A histidine stands out among the small, nonpolar and acidic side chains on one helical face of this target, a DUF86 domain-containing protein from Actinomycetes. Its ring can both pack against neighbors and form hydrogen bonds.

Target sequence: MVDETRVSRLLLALSEELGFLAEEAAAPVARQQDRAVRRGVKYALATAVEACVDIAHHVCASEGWGPLNNNAHSMLVLSRHGVLSADLAGRMSRAVGFRNVLVHEYIEVDEELVTARLADHGDLHEFAAAVAEFVTRSAER

The binder is a nanobody, numbered sequentially along its chain, and starts as: EVQLVESGGGLVQAGGSLRLSCVASGITIDGNPLAWYRQPPGNERDWVATIFKRGAEYADSVKGRFTVSRDNAKNTLYLQMNSLEPEDTATYYCWDLKYLIWGQGTLVTVSS

Folding the sequences together gives this model.
């Protein structure tokens, strides 16, 4: 059974990173290009996706939807069980791939992709809503 | 008891404007991440906008047309919708991410 308190804490952790990203996305270009700020943005992007993965793993474990082969696979499993749409699961799987690049190749990451993801992380918002909706339905059972 | 109650929906012509309200009771919204979602007829809920303690984010389909804001003194979240299009027709829901609470929704119909 899904632990609502754990999901709520993970969603709030995700929202903290989304709030940081929103603030930096609105900042002047000169600030966005600052080396320290760019490192913070990369960290926030990686941490946000990690929160989504942690939620997916918790839901899958609580529902007995295992075993999971890898982090991206967890998003597809959520789609198979109706938590995420197929389109959202595909987008989230690609977000996991991007996160893997951020944590393993800090120096050689595609900076244009970082800029694009700073400007657009709507997939993370949609994930949060889909999970919240699922958790609400499960609590009513 | 904790509630979110949306209001301000209705019928509006394309190109028109509408302001939705979401009044919270039983909780304080100050500092909480709050969001607007919409469900077009026969479709899944789509994200519209989220307001954080500092700043806001918008779905691409509404950027430049919609503005989310909050009034902590009135414990109310707002969605100002300008330049409405028929594709904006949906039931609009507010959501408090901290408490995992949805409102019951308010219907917006945009006619051609």
């Amino acid at each position: 059974m899904v632990d609502e308190t754990r999901v709520s804490r993970l969603l709030l952790a995700l929202s903290e990173e989304l709030g940081f990203l929103a603030e930096e996305a609105a900042a002047p270009v000169a600030r966005q290009q600052d080396r320290a700020v760019r490192r913070g943005v990369k960290y926030a992007l990686a941490t946000a996706v990690e929160a989504c993965v942690d939620i997916a793993h918790h839901v899958c474990a609580s529902e007995g939807w295992g075993p999971l082969n890898n982090n991206a696979h967890s998003m597809l499993v959520l789609s198979r069980h109706g938590v995420l749409s197929a389109d959202l699961a595909g987008r989230m799987s690609r977000a996991v791939g991007f996160r893997n690049v951020l944590v393993h190749e800090y120096i050689e990451v595609d900076e244009e992709l970082v800029t694009a993801r700073l400007a657009d992380h709507g997939d993370l918002h949609e994930f949060a809503a889909a999970v919240a909706e699922f958790v609400t339905r499960s609590a009513e059972r | 008891e904790v509630q979110l109650v949306e209001s301000g929906g209705g019928l509006v012509q394309a190109g028109g404007s509408l302001r939705l309200s979401c009044v919270a009771s039983g909780i304080t919204i100050d500092g909480n991440p709050l969001a607007w979602y919409r469900q077009p007829p026969g479709n899944e809920r789509d994200w519209v906008a989220t307001i954080f303690k500092r700043g806001a984010e918008y779905a691409d389909s509404v950027k430049g047309r919609f503005t989310v804001s909050r009034d902590n003194a009135k414990n109310t979240l707002y969605l100002q919708m300008n330049s409405l299009e028929p594709e904006d027709t949906a039931t609009y829901y507010c959501w408090d991410l901290k408490y995992l609470i949805w409102g019951q929704g308010t219907l917006v119909t945009v006619s051609s």

The histidine is the target's H125. All structures and outcomes here come from a structural model and, though likely, remain unverified by experiment. Each variant is compared with the reference, the best design so far. The first reference is the starting design, which the model cannot place confidently on the target.

## Variant 1: T50A and L97R

Carrying T50A in CDR2 and L97R in CDR3, the binder is predicted to bind worse than the reference. Neither design docks convincingly, so contacts cannot explain the loss or assign it to either substitution.

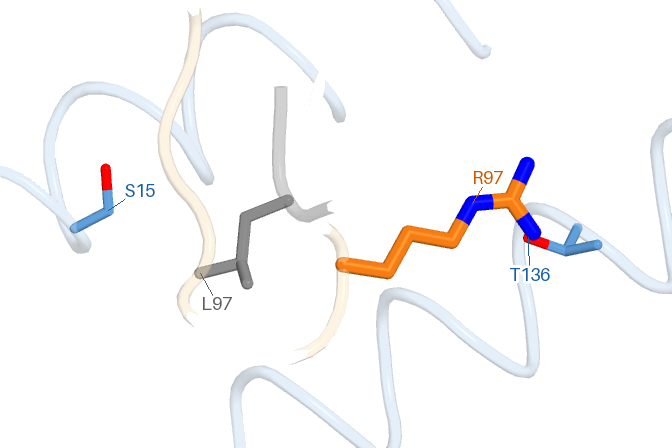
L97R near the target's S15 and T136, with the old side chain gray, the new one orange and target residues blue. Dashes in these pictures mark polar contacts in a single prediction; the text goes by what most predictions agree on, which may be fewer bonds.

## Variant 2: K98L

For K98L in CDR3, the computed verdict is neutral. A pose does emerge, with leucine against the target's L12, but this nonpolar pairing brings no clear advantage. The reference stays.

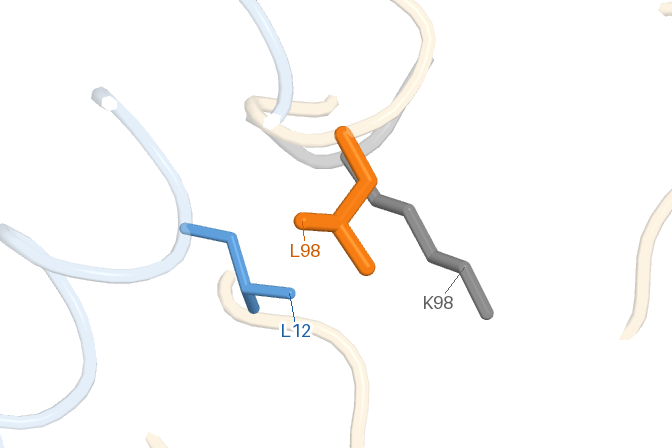
K98L beside the target's L12.

## Variant 3: K98P

Once K98P is made, the predicted interaction is greatly strengthened. Replacing the flexible lysine yields a defined pose, in which proline rests on the target's L12 and its backbone hydrogen-bonds to S8. Leucine also reaches L12, so proline's advantage probably lies in its ring restraining CDR3 in a suitable shape. K98P is carried forward.

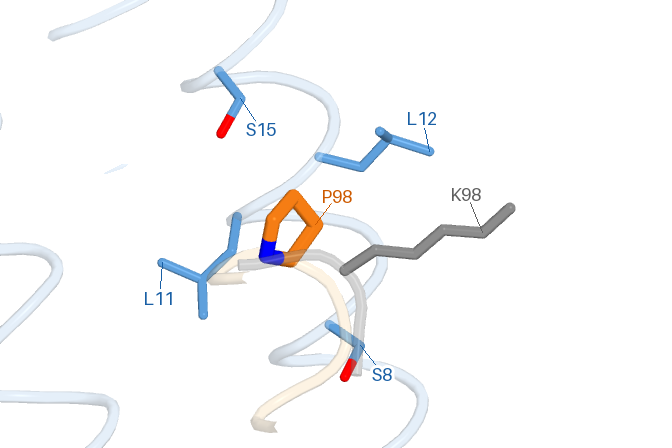
K98P with the target's S8, L11, L12 and S15.

## Variant 4: F52G

With F52G in CDR2, the binder is predicted to bind far worse. The phenylalanine covers the target's L18, G19, A22 and H125, and without it the pose becomes uncertain. Small residues such as G19 and A22 likely leave room that a broad ring fills and glycine cannot.

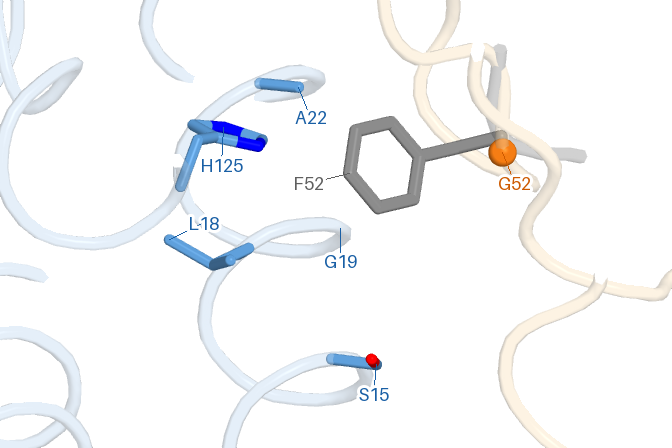
F52G, laid onto the earlier design's pose, with the target's S15, L18, G19, A22 and H125.

## Variant 5: P98M

P98M returns a large predicted loss. Methionine keeps both the backbone bond to the target's S8 and the packing on L12. Elsewhere, the binder's L97 leaves target A128, which binder W95 now touches, and binder L100 leaves target A132. This rearrangement suggests that proline positions the rest of the loop.

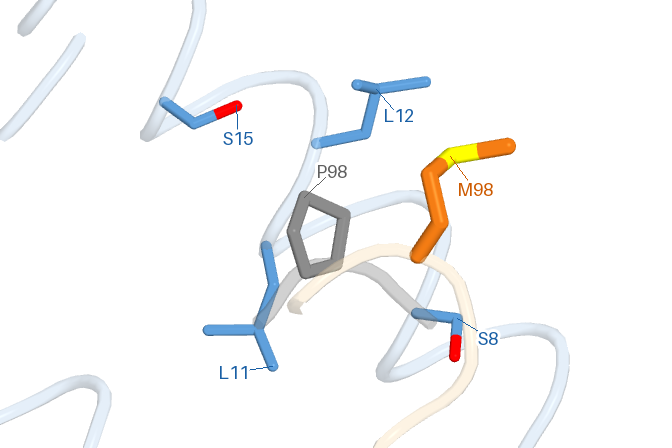
P98M among the target's S8, L11, L12 and S15.

## Variant 6: P98R

After P98R, the modelled interaction is severely undermined. Proline's contacts with the target's S8 and L12 give way to an uncertain pose. Like the original lysine, arginine is long, flexible and charged, probably a poor match for the nonpolar L12.

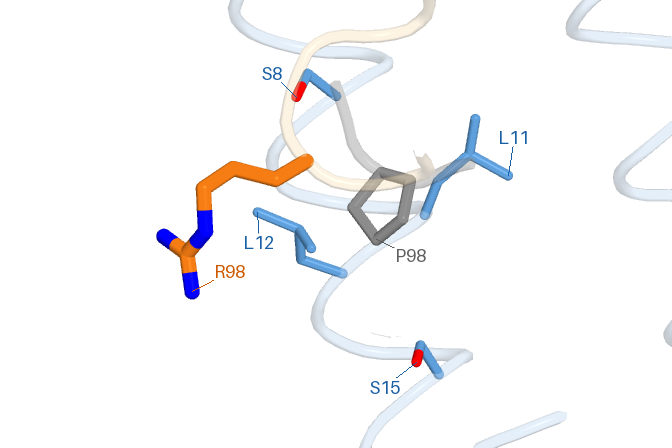
P98R with the target's S8, L11, L12 and S15.

## Variant 7: F52Q and P98L

Carrying F52Q and P98L, the binder is expected to bind worse. Glutamine trades the ring's broad packing for hydrogen bonds to the target's S15, while leucine keeps proline's contacts. The binder's P33 and R54 gain packing, but its T50 loses target H125 and its L97 loses target A128. Either substitution could be responsible.

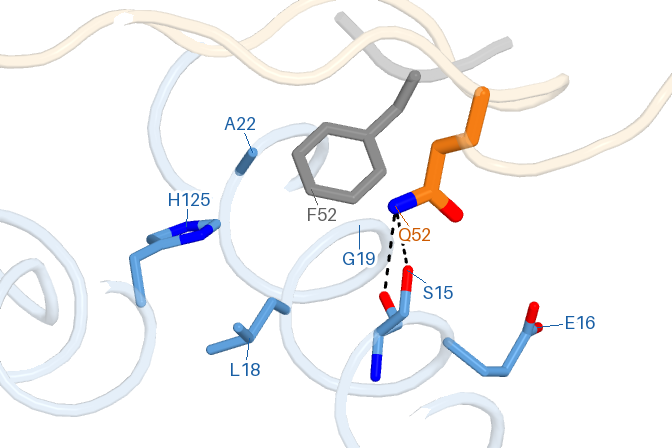
F52Q with the target's S15, E16, L18, G19, A22 and H125.

## Variant 8: I29F

For I29F in CDR1, the computed verdict is a gain. Neither side chain touches the target steadily, but the binder's framework residue R45 acquires a salt bridge with target E133. The effect appears indirect, perhaps through loop shape. I29F joins the reference.

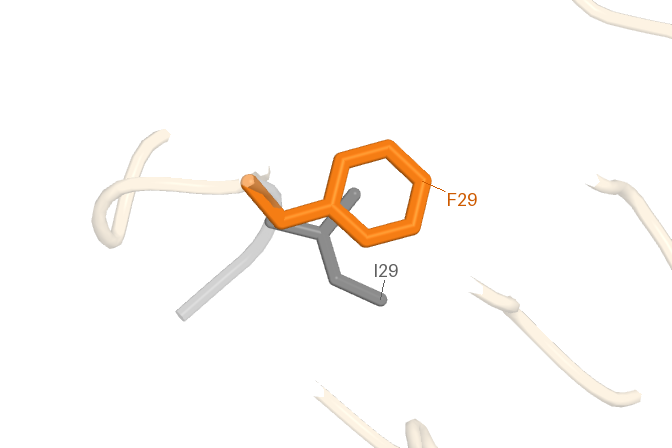
I29F, with no target residue close enough to be drawn.

## Variant 9: L100R

Once L100R is made in CDR3, the predicted interaction is much weaker. Leucine lies against the target's E4 and A132, whereas arginine leaves no reliable pose. Although E4 offers an opposite charge, the spot seems to need compact, nonpolar packing.

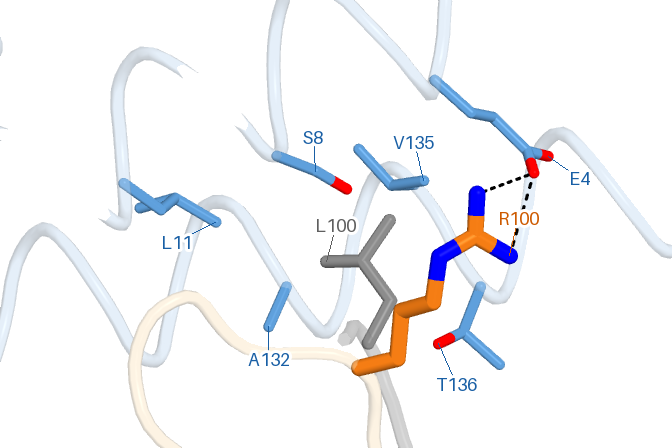
L100R with the target's E4, S8, L11, A132, V135 and T136.

## Variant 10: W95Y

With W95Y in CDR3, predicted binding is strongly impaired. Tryptophan spans the target's A132 and E133, but tyrosine reaches only A132. A new contact between binder L100 and target L11 does not compensate, suggesting that the larger double ring matters.

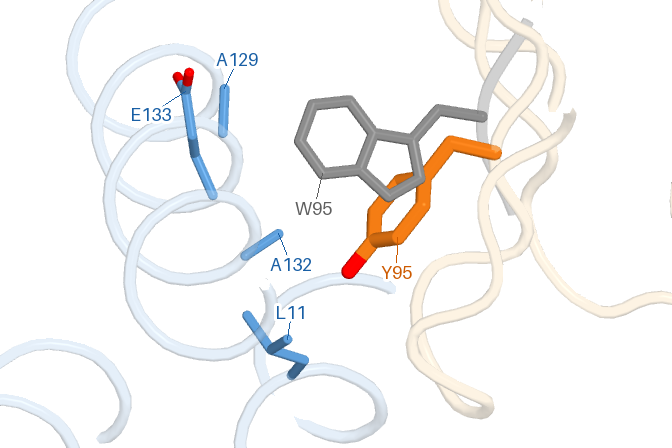
W95Y with the target's L11, A129, A132 and E133.

## Variant 11: E57N

E57N in CDR2 registers as a predicted loss. Glutamate hydrogen-bonds to the target's H121 and H125 and packs on A22 and H121. Asparagine keeps the histidine contacts but loses A22, along with the negative charge. Which difference matters is unclear.

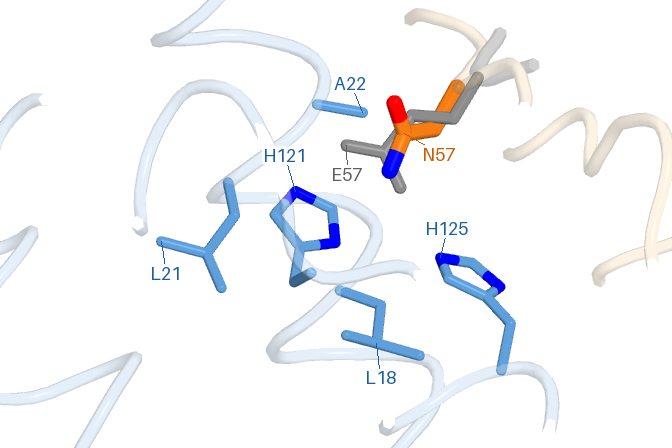
E57N with the target's L18, L21, A22, H121 and H125.

## Variant 12: E57D

With E57D in place, the modelled interaction is strengthened. Aspartate keeps all of glutamate's contacts, and the binder's R45 gains packing on target A129. The shorter acid may reach the histidines with less flexibility to give up. E57D is carried forward.

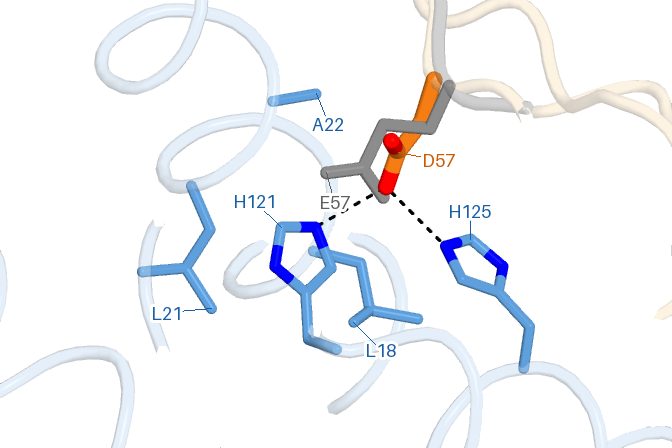
E57D with the target's L18, L21, A22, H121 and H125.

## Variant 13: P33Q and D57S

Carrying P33Q in CDR1 and D57S, the binder is predicted to bind worse. Glutamine packs on the target's S15 as proline does, but serine only grazes A22 and the histidines. The binder's R45 loses target A129 and its salt bridge to E133, and binder T50 stops packing on target H125. This pair alone cannot show which substitution is costly.

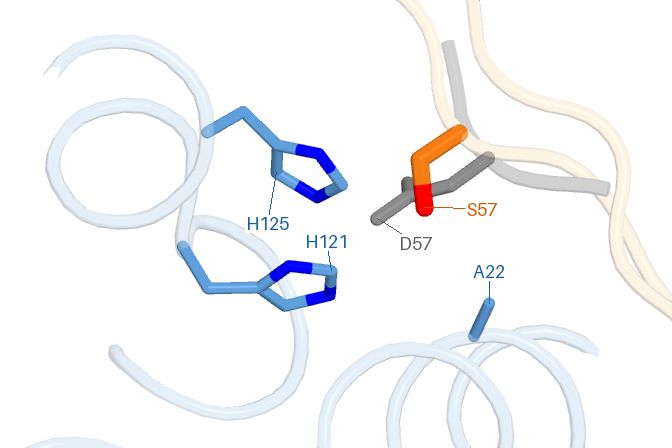
D57S with the target's A22, H121 and H125.

## Variant 14: Y99L

For Y99L in CDR3, the computed verdict is neutral. Tyrosine lies on the target's L12, while leucine finds no steady partner. Binder D57 also stops packing on target H121, and binder P98 on target L11. These contacts seem dispensable, and the reference stays.

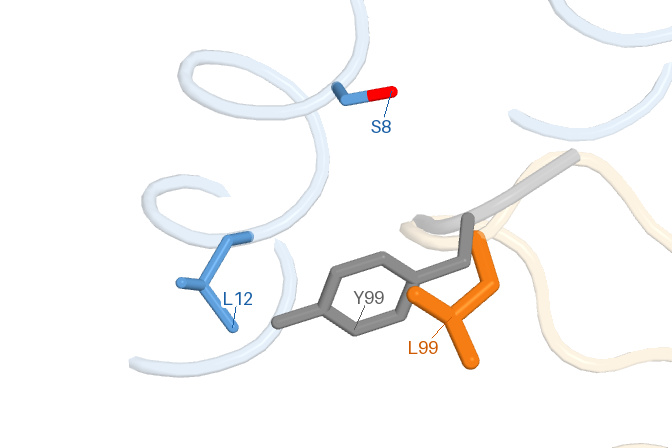
Y99L near the target's S8 and L12.

## Variant 15: N32R and Y99L

Once N32R in CDR1 accompanies Y99L, the predicted interaction is strengthened. Neither new residue contacts the target steadily. Binder F52 gains target S15, while binder D57 again stops packing on target H121. Since Y99L alone is neutral, N32R probably supplies the gain indirectly, at least alongside L99. Both join the reference.

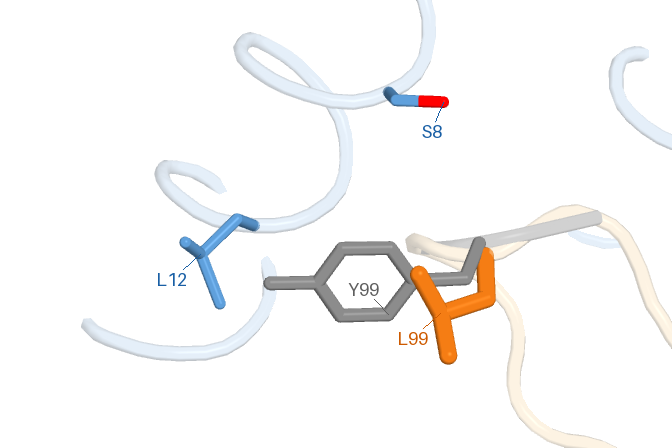
Y99L with the target's S8 and L12.

## Variant 16: R54Y and D57Y

With R54Y and D57Y in CDR2, the binder is predicted to bind far worse. Y54 still packs on the target's E23 but cannot keep arginine's salt bridge. Y57 replaces aspartate's histidine bonds with bonds to the backbone of target H121 and G122.

Despite added packing elsewhere, binder Y37 loses its bond to the backbone of target H125, and binder R45 loses target A129 and the E133 salt bridge. Lost charge pairing and added bulk are both plausible causes.

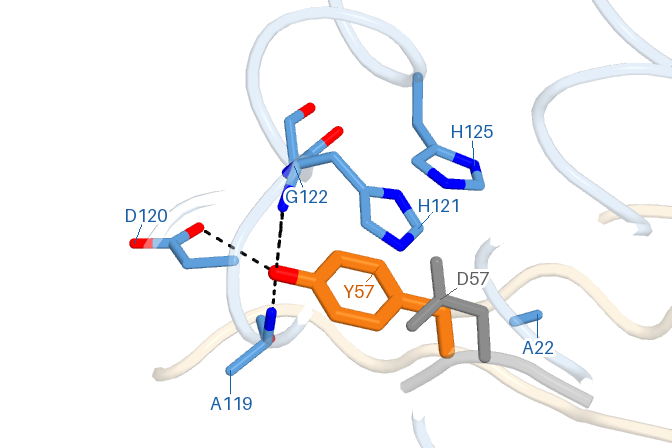
D57Y with the target's A22, A119, D120, H121, G122 and H125.

## Variant 17: D57S

D57S alone is computed to be neutral, so the reference stays. Serine gives up the hydrogen bonds to the target's H121 and H125, while binder T50 and W95 lose packing on target H125 and E133, respectively. Neither those bonds nor the charge appears essential here. That points toward P33Q in variant 13, although the reference has since changed.

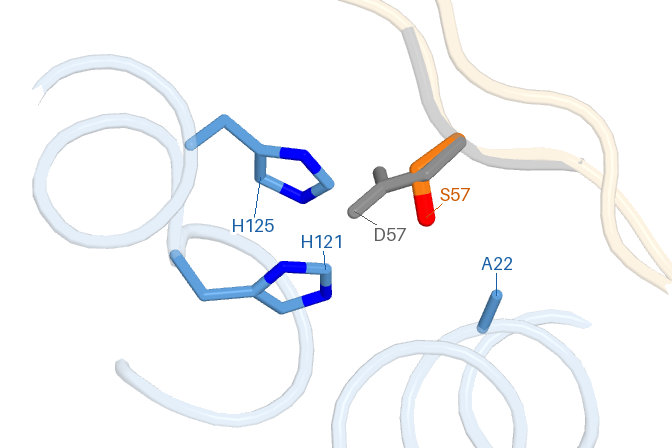
D57S beside the target's A22, H121 and H125.

## Variant 18: P33G and T50V

After P33G and T50V, the modelled interaction is badly undermined. Glycine swaps proline's packing on the target's S15 for a backbone bond. Valine still packs on target H125 but lacks threonine's hydroxyl and its hydrogen bond. The binder's R45, D57 and W95 also lose packing. A looser CDR1, the missing hydroxyl or both may be responsible.

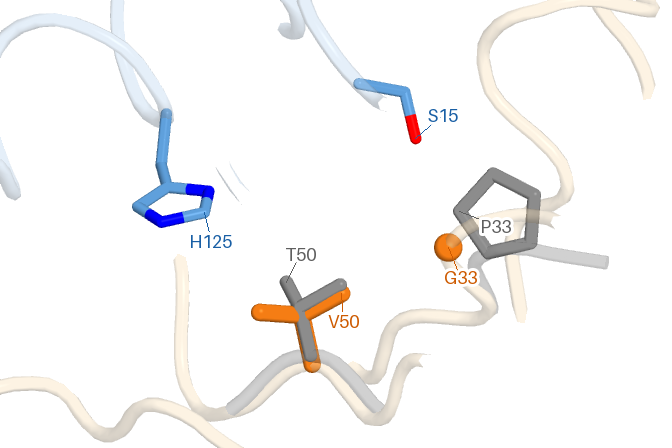
T50V and P33G with the target's S15 and H125.

## What the target wants

The best design is variant 15, which carries I29F, N32R, E57D, K98P and Y99L. It has a confident modelled interface and is predicted to bind far better than the start.

Final sequence: EVQLVESGGGLVQAGGSLRLSCVASGITFDGRPLAWYRQPPGNERDWVATIFKRGADYADSVKGRFTVSRDNAKNTLYLQMNSLEPEDTATYYCWDLPLLIWGQGTLVTVSS

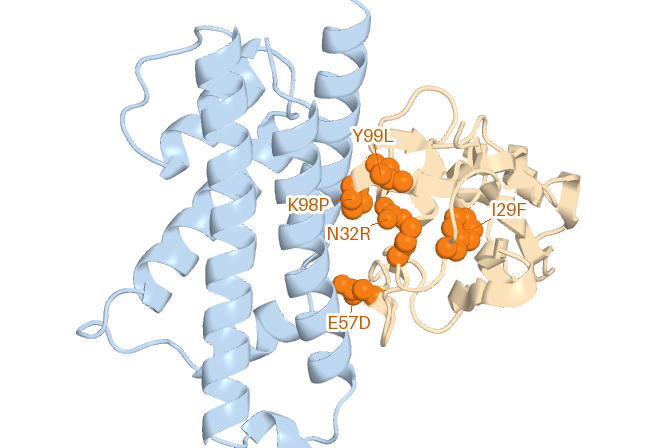
The final complex, with the target pale blue, the binder pale orange and side chains that differ from the start as orange spheres.

The predictions favor a rigid proline at binder position 98, against the target's S8 and L12, with nonpolar packing from three other binder residues. F52 covers target L18, G19 and A22, W95 meets A129 and E133, and L100 meets E4 and A132.

Near the target's histidines, aspartate is favored at binder position 57, with serine tolerated and asparagine disfavored. The binder's P33, T50 and R54 seem worth keeping, though they are only changed in pairs. Its framework contributes through Y37, R45, W47 and W102, none tested directly. Binder F29 and R32 appear to help from outside the interface, while position 99 can do without its ring.

The predictions argue against long or charged side chains at binder position 98, arginine at 100, and shrinking the rings at 52 and 95.